User: What is the target, and where does the binder sit?

Model: It is a YheU family protein from a Gammaproteobacteria bacterium, possibly a single domain. The site combines helical, strand and loop residues, many of them nonpolar. Every structure and binding outcome here is computed, and none is measured.

User: The target sequence is: MSEKNTDTPPNNLIIPYTSLSDLALTGIIDEYISRDSSFQDGTLQVKRERVLQGLKNNDLLINYSVREQSTNIRTRLEMSEHL

The starting binder, an 87-residue minibinder and our first parent sequence, is: NPIIEYYLELAKELAKSSRNKFKTIKSKRDLLREINIFNAVFNYIFEEFLEKSKGYDKKEVREVKDKIEKLFEPVMKELKDILKKIQ

Here is the predicted structure of the unmutated complex.
Amino acid sequence: MSEKNTDTPPNNLIIPYTSLSDLALTGIIDEYISRDSSFQDGTLQVKRERVLQGLKNNDLLINYSVREQSTNIRTRLEMSEHL
Amino acid sequence: NPIIEYYLELAKELAKSSRNKFKTIKSKRDLLREINIFNAVFNYIFEEFLEKSKGYDKKEVREVKDKIEKLFEPVMKELKDILKKIQ
Repeated sequence: MSEKNTDTPPNNLIIPYTSLSDLALTGIIDEYISRDSSFQDGTLQVKRERVLQGLKNNDLLINYSVREQSTNIRTRLEMSEHL
Repeated sequence: NPIIEYYLELAKELAKSSRNKFKTIKSKRDLLREINIFNAVFNYIFEEFLEKSKGYDKKEVREVKDKIEKLFEPVMKELKDILKKIQ
């Protein structure tokens, strides 16, 4: 099948991290760090850099949900399992 | 054209949901963050629309382009008004 003519608009958009201001990007990163209990010791700045490296490598993605009006960081693996 | 209408409907949903969310924001810092996120998401939708509409009738594309752009202005005006009220 070459086309999907009946699809509804996607609920979730993958937003390039480079399109966000420093204020917005840092806030999203900090929320992810605060919710993920697996982070090691280290300064907040070190943790931010690890997350940013994941975004640069496409291991982490910024998801925007239009219906929920929310941003979150998700792993690429999490996103691909919805295929 | 269903592909072109898809992006128009997505822009409408973004505009509606963002306006509702902005009314609940109590801090200037949070509002500035949400304004930036809205701009980034809207620009993403608009750029995808332009890319996916290549090769379609230019008049039809221009008409939808104008409708999408008109959704942006009222949202930004409302945001600026809310920003003025937050100390």

Is the binder variant Y6D+I37S+V41M stronger than this parent?

Model: No, it is predicted to be far weaker. In the parent, Tyr6 rests on target Pro10, Ile37 on target Tyr64 and Thr71, and Val41 on target Ile15 and Tyr64. The variant has no reliable pose. Disrupted nonpolar packing is a plausible cause, but no single edit can be blamed.

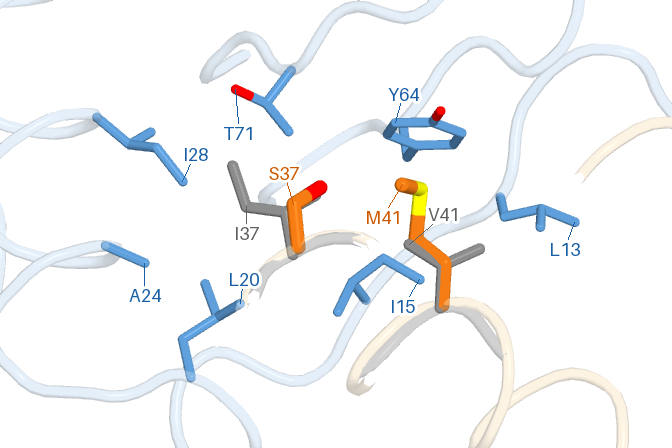
V41M and I37S, overlaid on the parent's pose near target Ile15, Tyr64 and Thr71, with old side chains gray, new ones orange and target residues blue. Here and below, any dashes link polar atoms that lie close in one sampled model; some don't hold up in repeat predictions, and the text doesn't count them.

User: How is binding affected by I3L+K52Y?

Model: It isn't, really, in the prediction. Neither position holds a steady target contact before or after, so the parent stays.

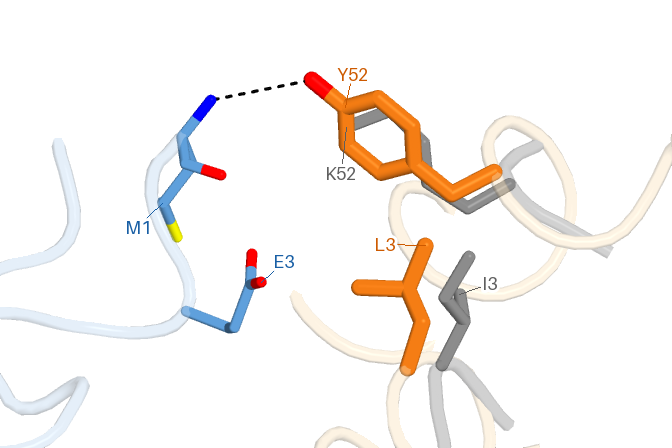
K52Y and I3L, with target Met1 and Glu3.

User: Is L14V+S18M+A40T an upgrade or a downgrade?

Model: A predicted downgrade. In helix 1, position 14 still packs against target Tyr64, and position 18 still only grazes it. In helix 2, Thr40 keeps alanine's contact with target Ser19, adds a hydrogen bond to its backbone and reaches target Leu20. These added contacts don't explain the decline.

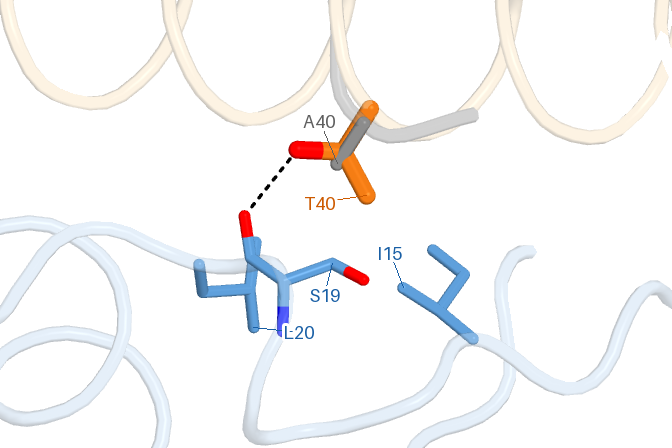
A40T, with target Ile15, Ser19 and Leu20.

User: Does L10F+L14W+R33E damage the interface?

Model: Yes, predicted binding suffers badly, and no dependable pose emerges. Arg33 forms a salt bridge with target Glu31, which a glutamate could repel. The aromatic rings may also crowd the surface around target Val66 and Tyr64, where the leucines sit. This round cannot separate those possibilities.

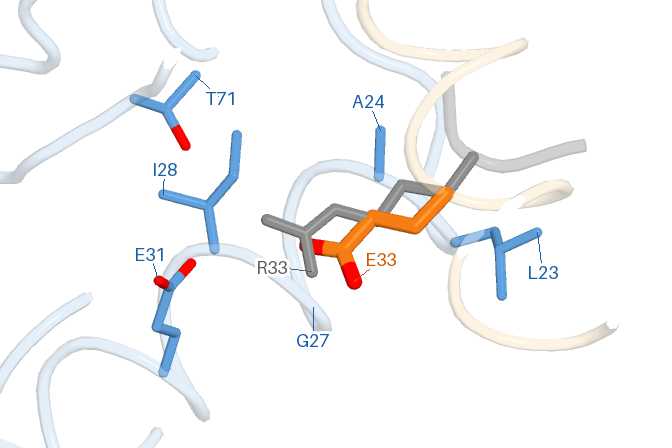
R33E, with target Ala24, Gly27 and Glu31.

User: Is P2K an improvement on the parent sequence?

Model: No, it is predicted to be roughly equal. This loop position makes no lasting target contact as proline or lysine, and the edit is set aside.

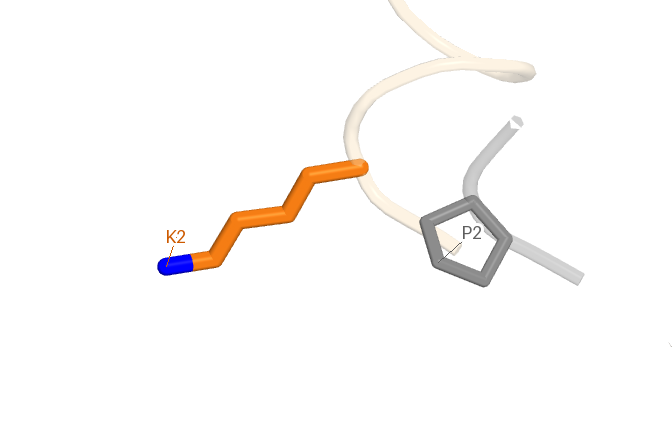
P2K, with no target residue close enough to draw.

User: Is L10M+Y44V likely to strengthen binding?

Model: Yes, the model favors it, and it becomes the parent sequence. Leu10 only brushes target Pro10, Leu13 and Val66, whereas Met10 packs against Val66. Val44 keeps tyrosine's contacts with target Leu13 and Ile15. Flexible methionine and compact valine may fit this nonpolar patch better, though their contributions are not separated.

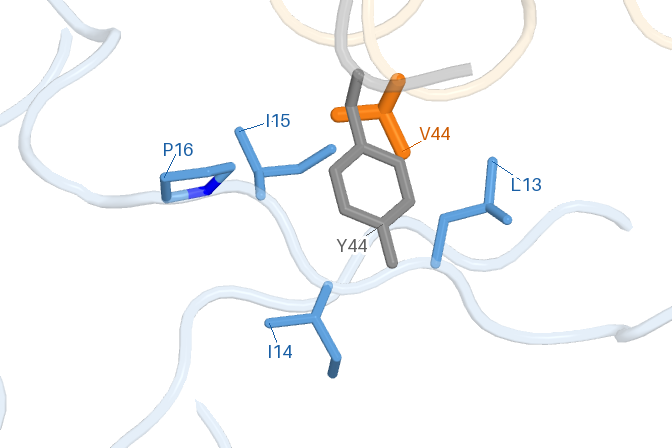
Y44V, with target Leu13 and Ile15.

User: Is the Y6N variant a stronger binder than the new parent?

Model: No, it is predicted to be equivalent and is not kept. Tyrosine and asparagine both lie against target Pro9, so the ring seems dispensable.

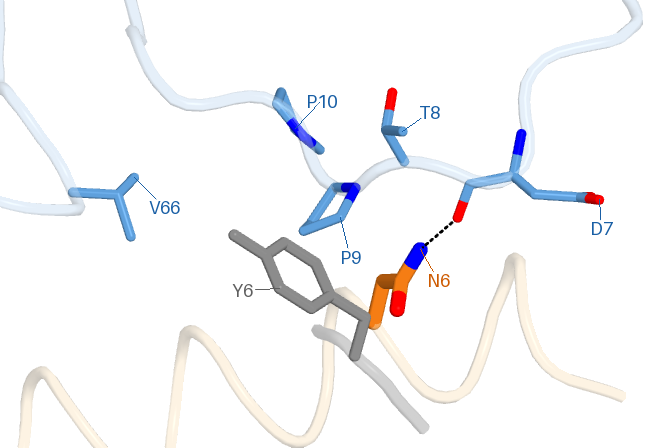
Y6N, with target Asp7, Pro9 and Pro10.

User: How does R29V affect binding?

Model: Hardly at all, by prediction, so Arg29 stays. Valine touches target Leu23 just as arginine does, suggesting that this contact needs some hydrocarbon but no charge.

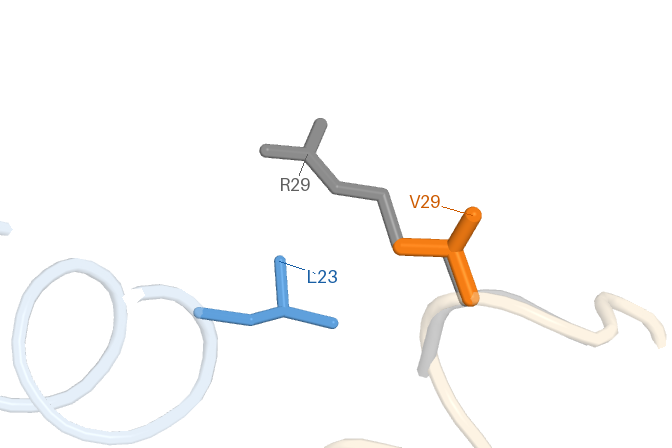
R29V, with target Leu23.

User: Is L32A an upgrade or a downgrade?

Model: Neither; it is a predicted sideways move and is not adopted. Leu32 merely skims target Leu23, so little appears lost when alanine falls short of it.

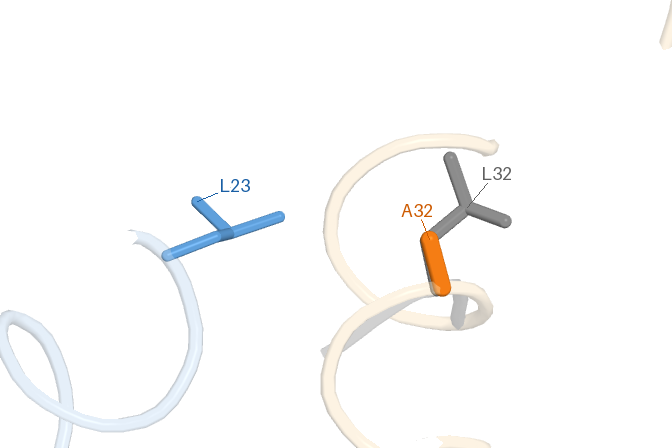
L32A, with target Leu23.

User: Does V41F harm the interface?

Model: Yes, predicted binding falls sharply. Val41 nestles against target Ile15 and Tyr64, while the phenylalanine variant has no trustworthy pose. The ring is probably too large for that space, even though it is nonpolar.

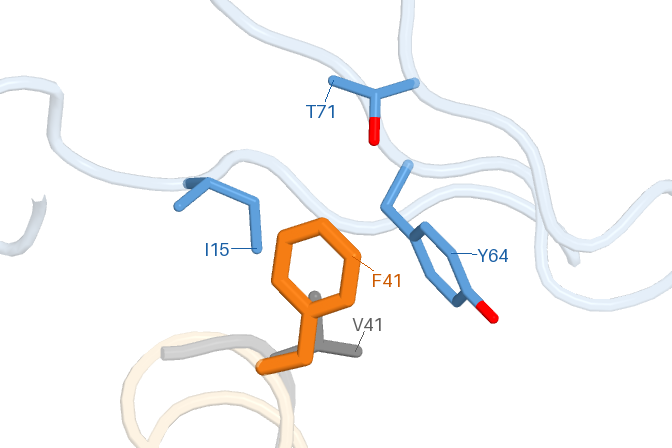
V41F, with target Ile15, Tyr64 and Thr71.

User: Is P2K an improvement on the current parent?

Model: Yes, this time it is a predicted improvement, and it joins the parent sequence. Position 2 still has no steady target contact, so the contacts explain neither the gain nor the difference from the earlier round.

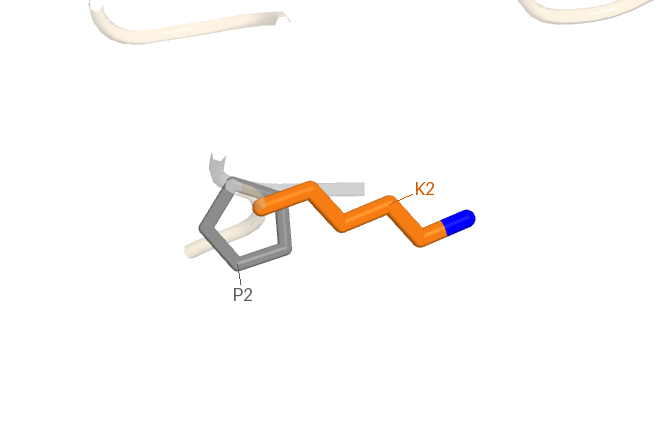
P2K, with no target residue within drawing range.

User: Is Y6N+N36S+N39L likely to strengthen binding?

Model: Yes, it is expected to, and all three edits carry forward. Asn6 keeps the contact with target Pro9 and adds a hydrogen bond to the backbone of target Asp7. Where Asn36 simply leans on target Ser21, Ser36 hydrogen-bonds to its side chain and backbone. Position 39 stays out of contact.

A short hydroxyl side chain may suit Ser21 well. Y6N alone is neutral on an earlier parent, but that does not establish which edit helps here.

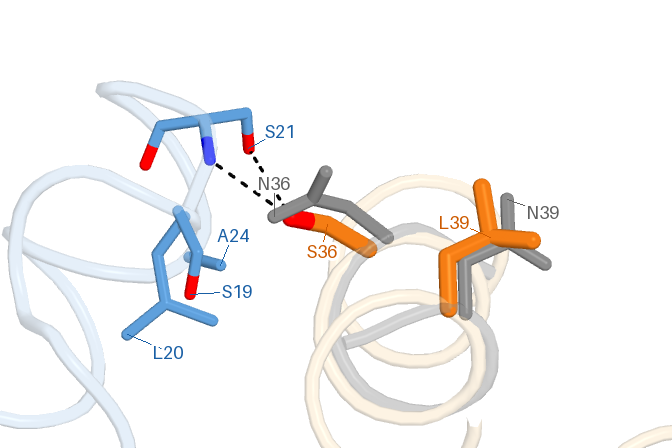
N36S and N39L, with target Ser19, Leu20, Ser21 and Ala24.

User: Is I3L+Y7F+R33A a stronger binder than that parent?

Model: No, the prediction is about level, and the parent stands. Leu3 settles against target Asp7, and Phe7 keeps tyrosine's packing on target Pro10. Ala33 retains target Leu23 and Ala24 but loses Gly27 and the salt bridge to Glu31. That bridge seems nonessential, unless the other edits compensate.

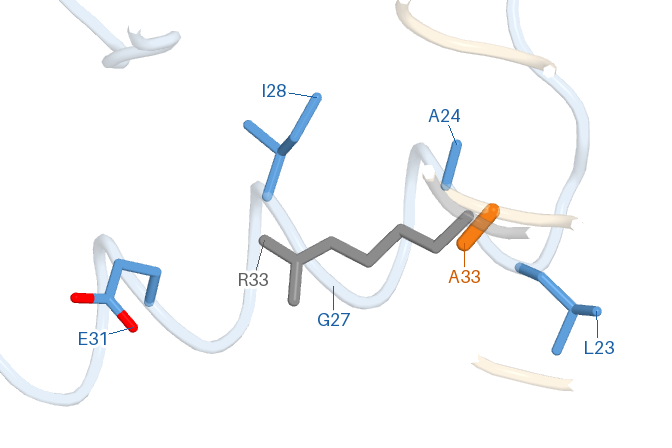
R33A, with target Leu23, Ala24, Gly27 and Glu31.

User: How is binding affected by E13D?

Model: It is essentially unchanged in the model, so Glu13 stays. Glutamate scarcely reaches target Gln69, while Asp13 forms a backbone hydrogen bond with it, to no evident benefit.

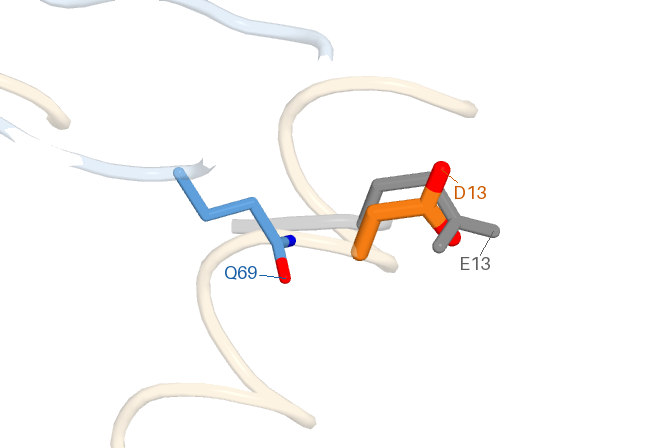
E13D, with target Gln69.

User: Is S17N+I45M an upgrade or a downgrade?

Model: Neither, by prediction, and it is not kept. Asn17 packs against target Gln69, which serine only brushes, and Met45 preserves isoleucine's nonpolar contact with target Leu13. Binder Asn6 loses its hydrogen bond to target Asp7, so gains and losses may cancel.

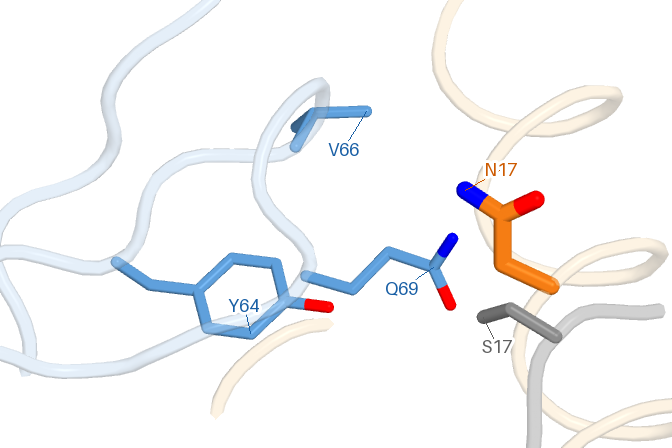
S17N, with target Tyr64, Val66 and Gln69.

User: Does S17N+K52Y damage the interface?

Model: No, predicted binding holds, though the parent is unchanged. Asn17 again meets target Gln69 and now hydrogen-bonds to the backbone of target Val66, while Tyr52 makes no steady contact. Binder Asn6 again loses its bond to target Asp7, perhaps offsetting the new one.

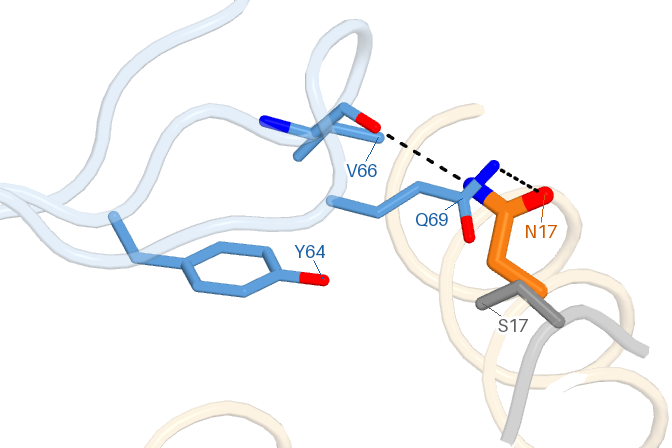
S17N, with target Tyr64, Val66 and Gln69.

User: Is S36I an improvement on the parent sequence?

Model: No, it is a large predicted step backward. Isoleucine packs against target Leu20 and Ala24 but cannot reproduce serine's hydrogen bonds to target Ser21. Binder Ala40 also loses touch with Leu20. The position seems to need a small polar group more than extra nonpolar surface.

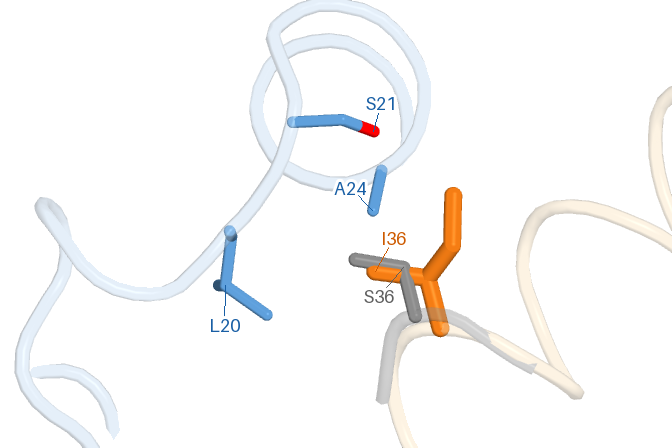
S36I, with target Leu20, Ser21 and Ala24.

User: Is A40I likely to strengthen binding?

Model: No, it is predicted to weaken it greatly. Ala40 sits against target Leu20, whereas Ile40 meets target Ser19, and binder Ser36 loses its hydrogen bond to the backbone of target Ser21. Branched bulk may push helix 2 out of place, which would also fit the earlier decline with Thr40.

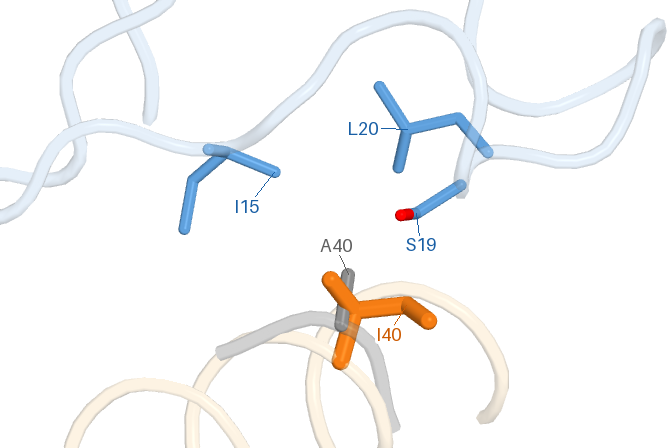
A40I, with target Ile15, Ser19 and Leu20.

User: Is I3L+V41A a stronger binder than the parent?

Model: No, it is predicted to be equivalent. Leu3 makes no steady contact, and Ala41 keeps target Tyr64 while losing target Ile15. Shrinking this side chain appears far easier to tolerate than enlarging it.

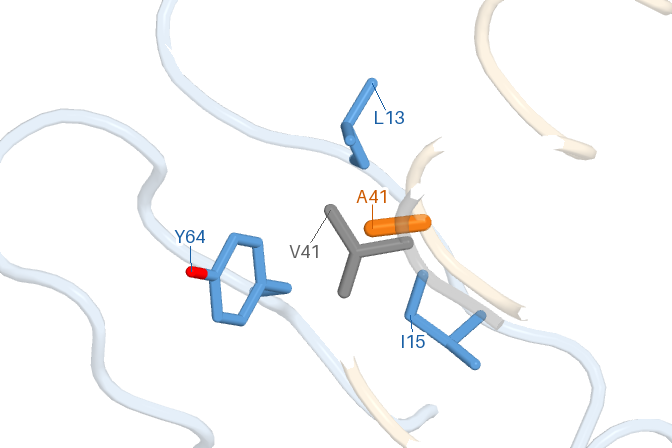
V41A, with target Leu13, Ile15 and Tyr64.

User: Which design comes out best overall?

Model: The one carrying P2K+Y6N+L10M+N36S+N39L+Y44V. It is predicted to bind far better than the start, with a confidently modelled interface.

Its sequence is: NKIIENYLEMAKELAKSSRNKFKTIKSKRDLLREISIFLAVFNVIFEEFLEKSKGYDKKEVREVKDKIEKLFEPVMKELKDILKKIQ

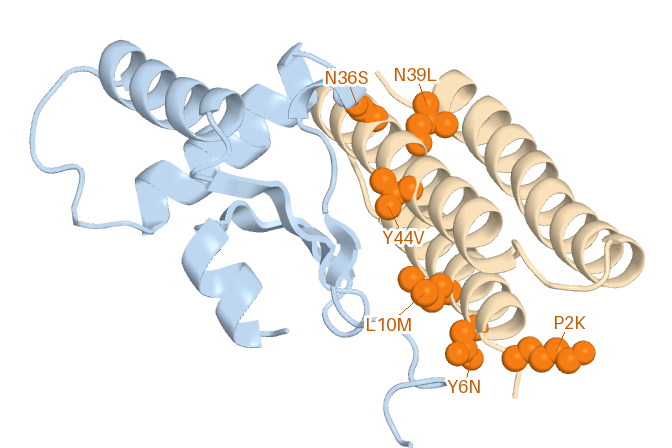
The whole final complex, with the target pale blue, the binder pale orange and side chains that differ from the start as orange spheres.

User: What does this target want from a binder?

Model: The predictions favor modestly sized nonpolar side chains over the target's strands. Binder Val41, Val44 and Ile45 cover target Leu13, Ile15 and Tyr64, with Met10 reaching target Pro10, Leu13 and Val66. Nearby, binder Ile37 meets target Ile28, while Asn6 and Tyr7 lie along the target's proline loop.

They also favor a small hydrogen-bonding residue at binder position 36, facing target Ser21, and alanine at 40, against target Leu20. Binder Arg29 and Arg33 rest on the helix bearing target Leu23, though their charges appear optional.

The clearest things to avoid are isoleucine at 36 or 40 and phenylalanine at 41. Glutamate at 33, serine at 37 and aromatics at 10 and 14 are suspect, but appear only in combinations. Extra contacts around target Gln69 bring no predicted gain.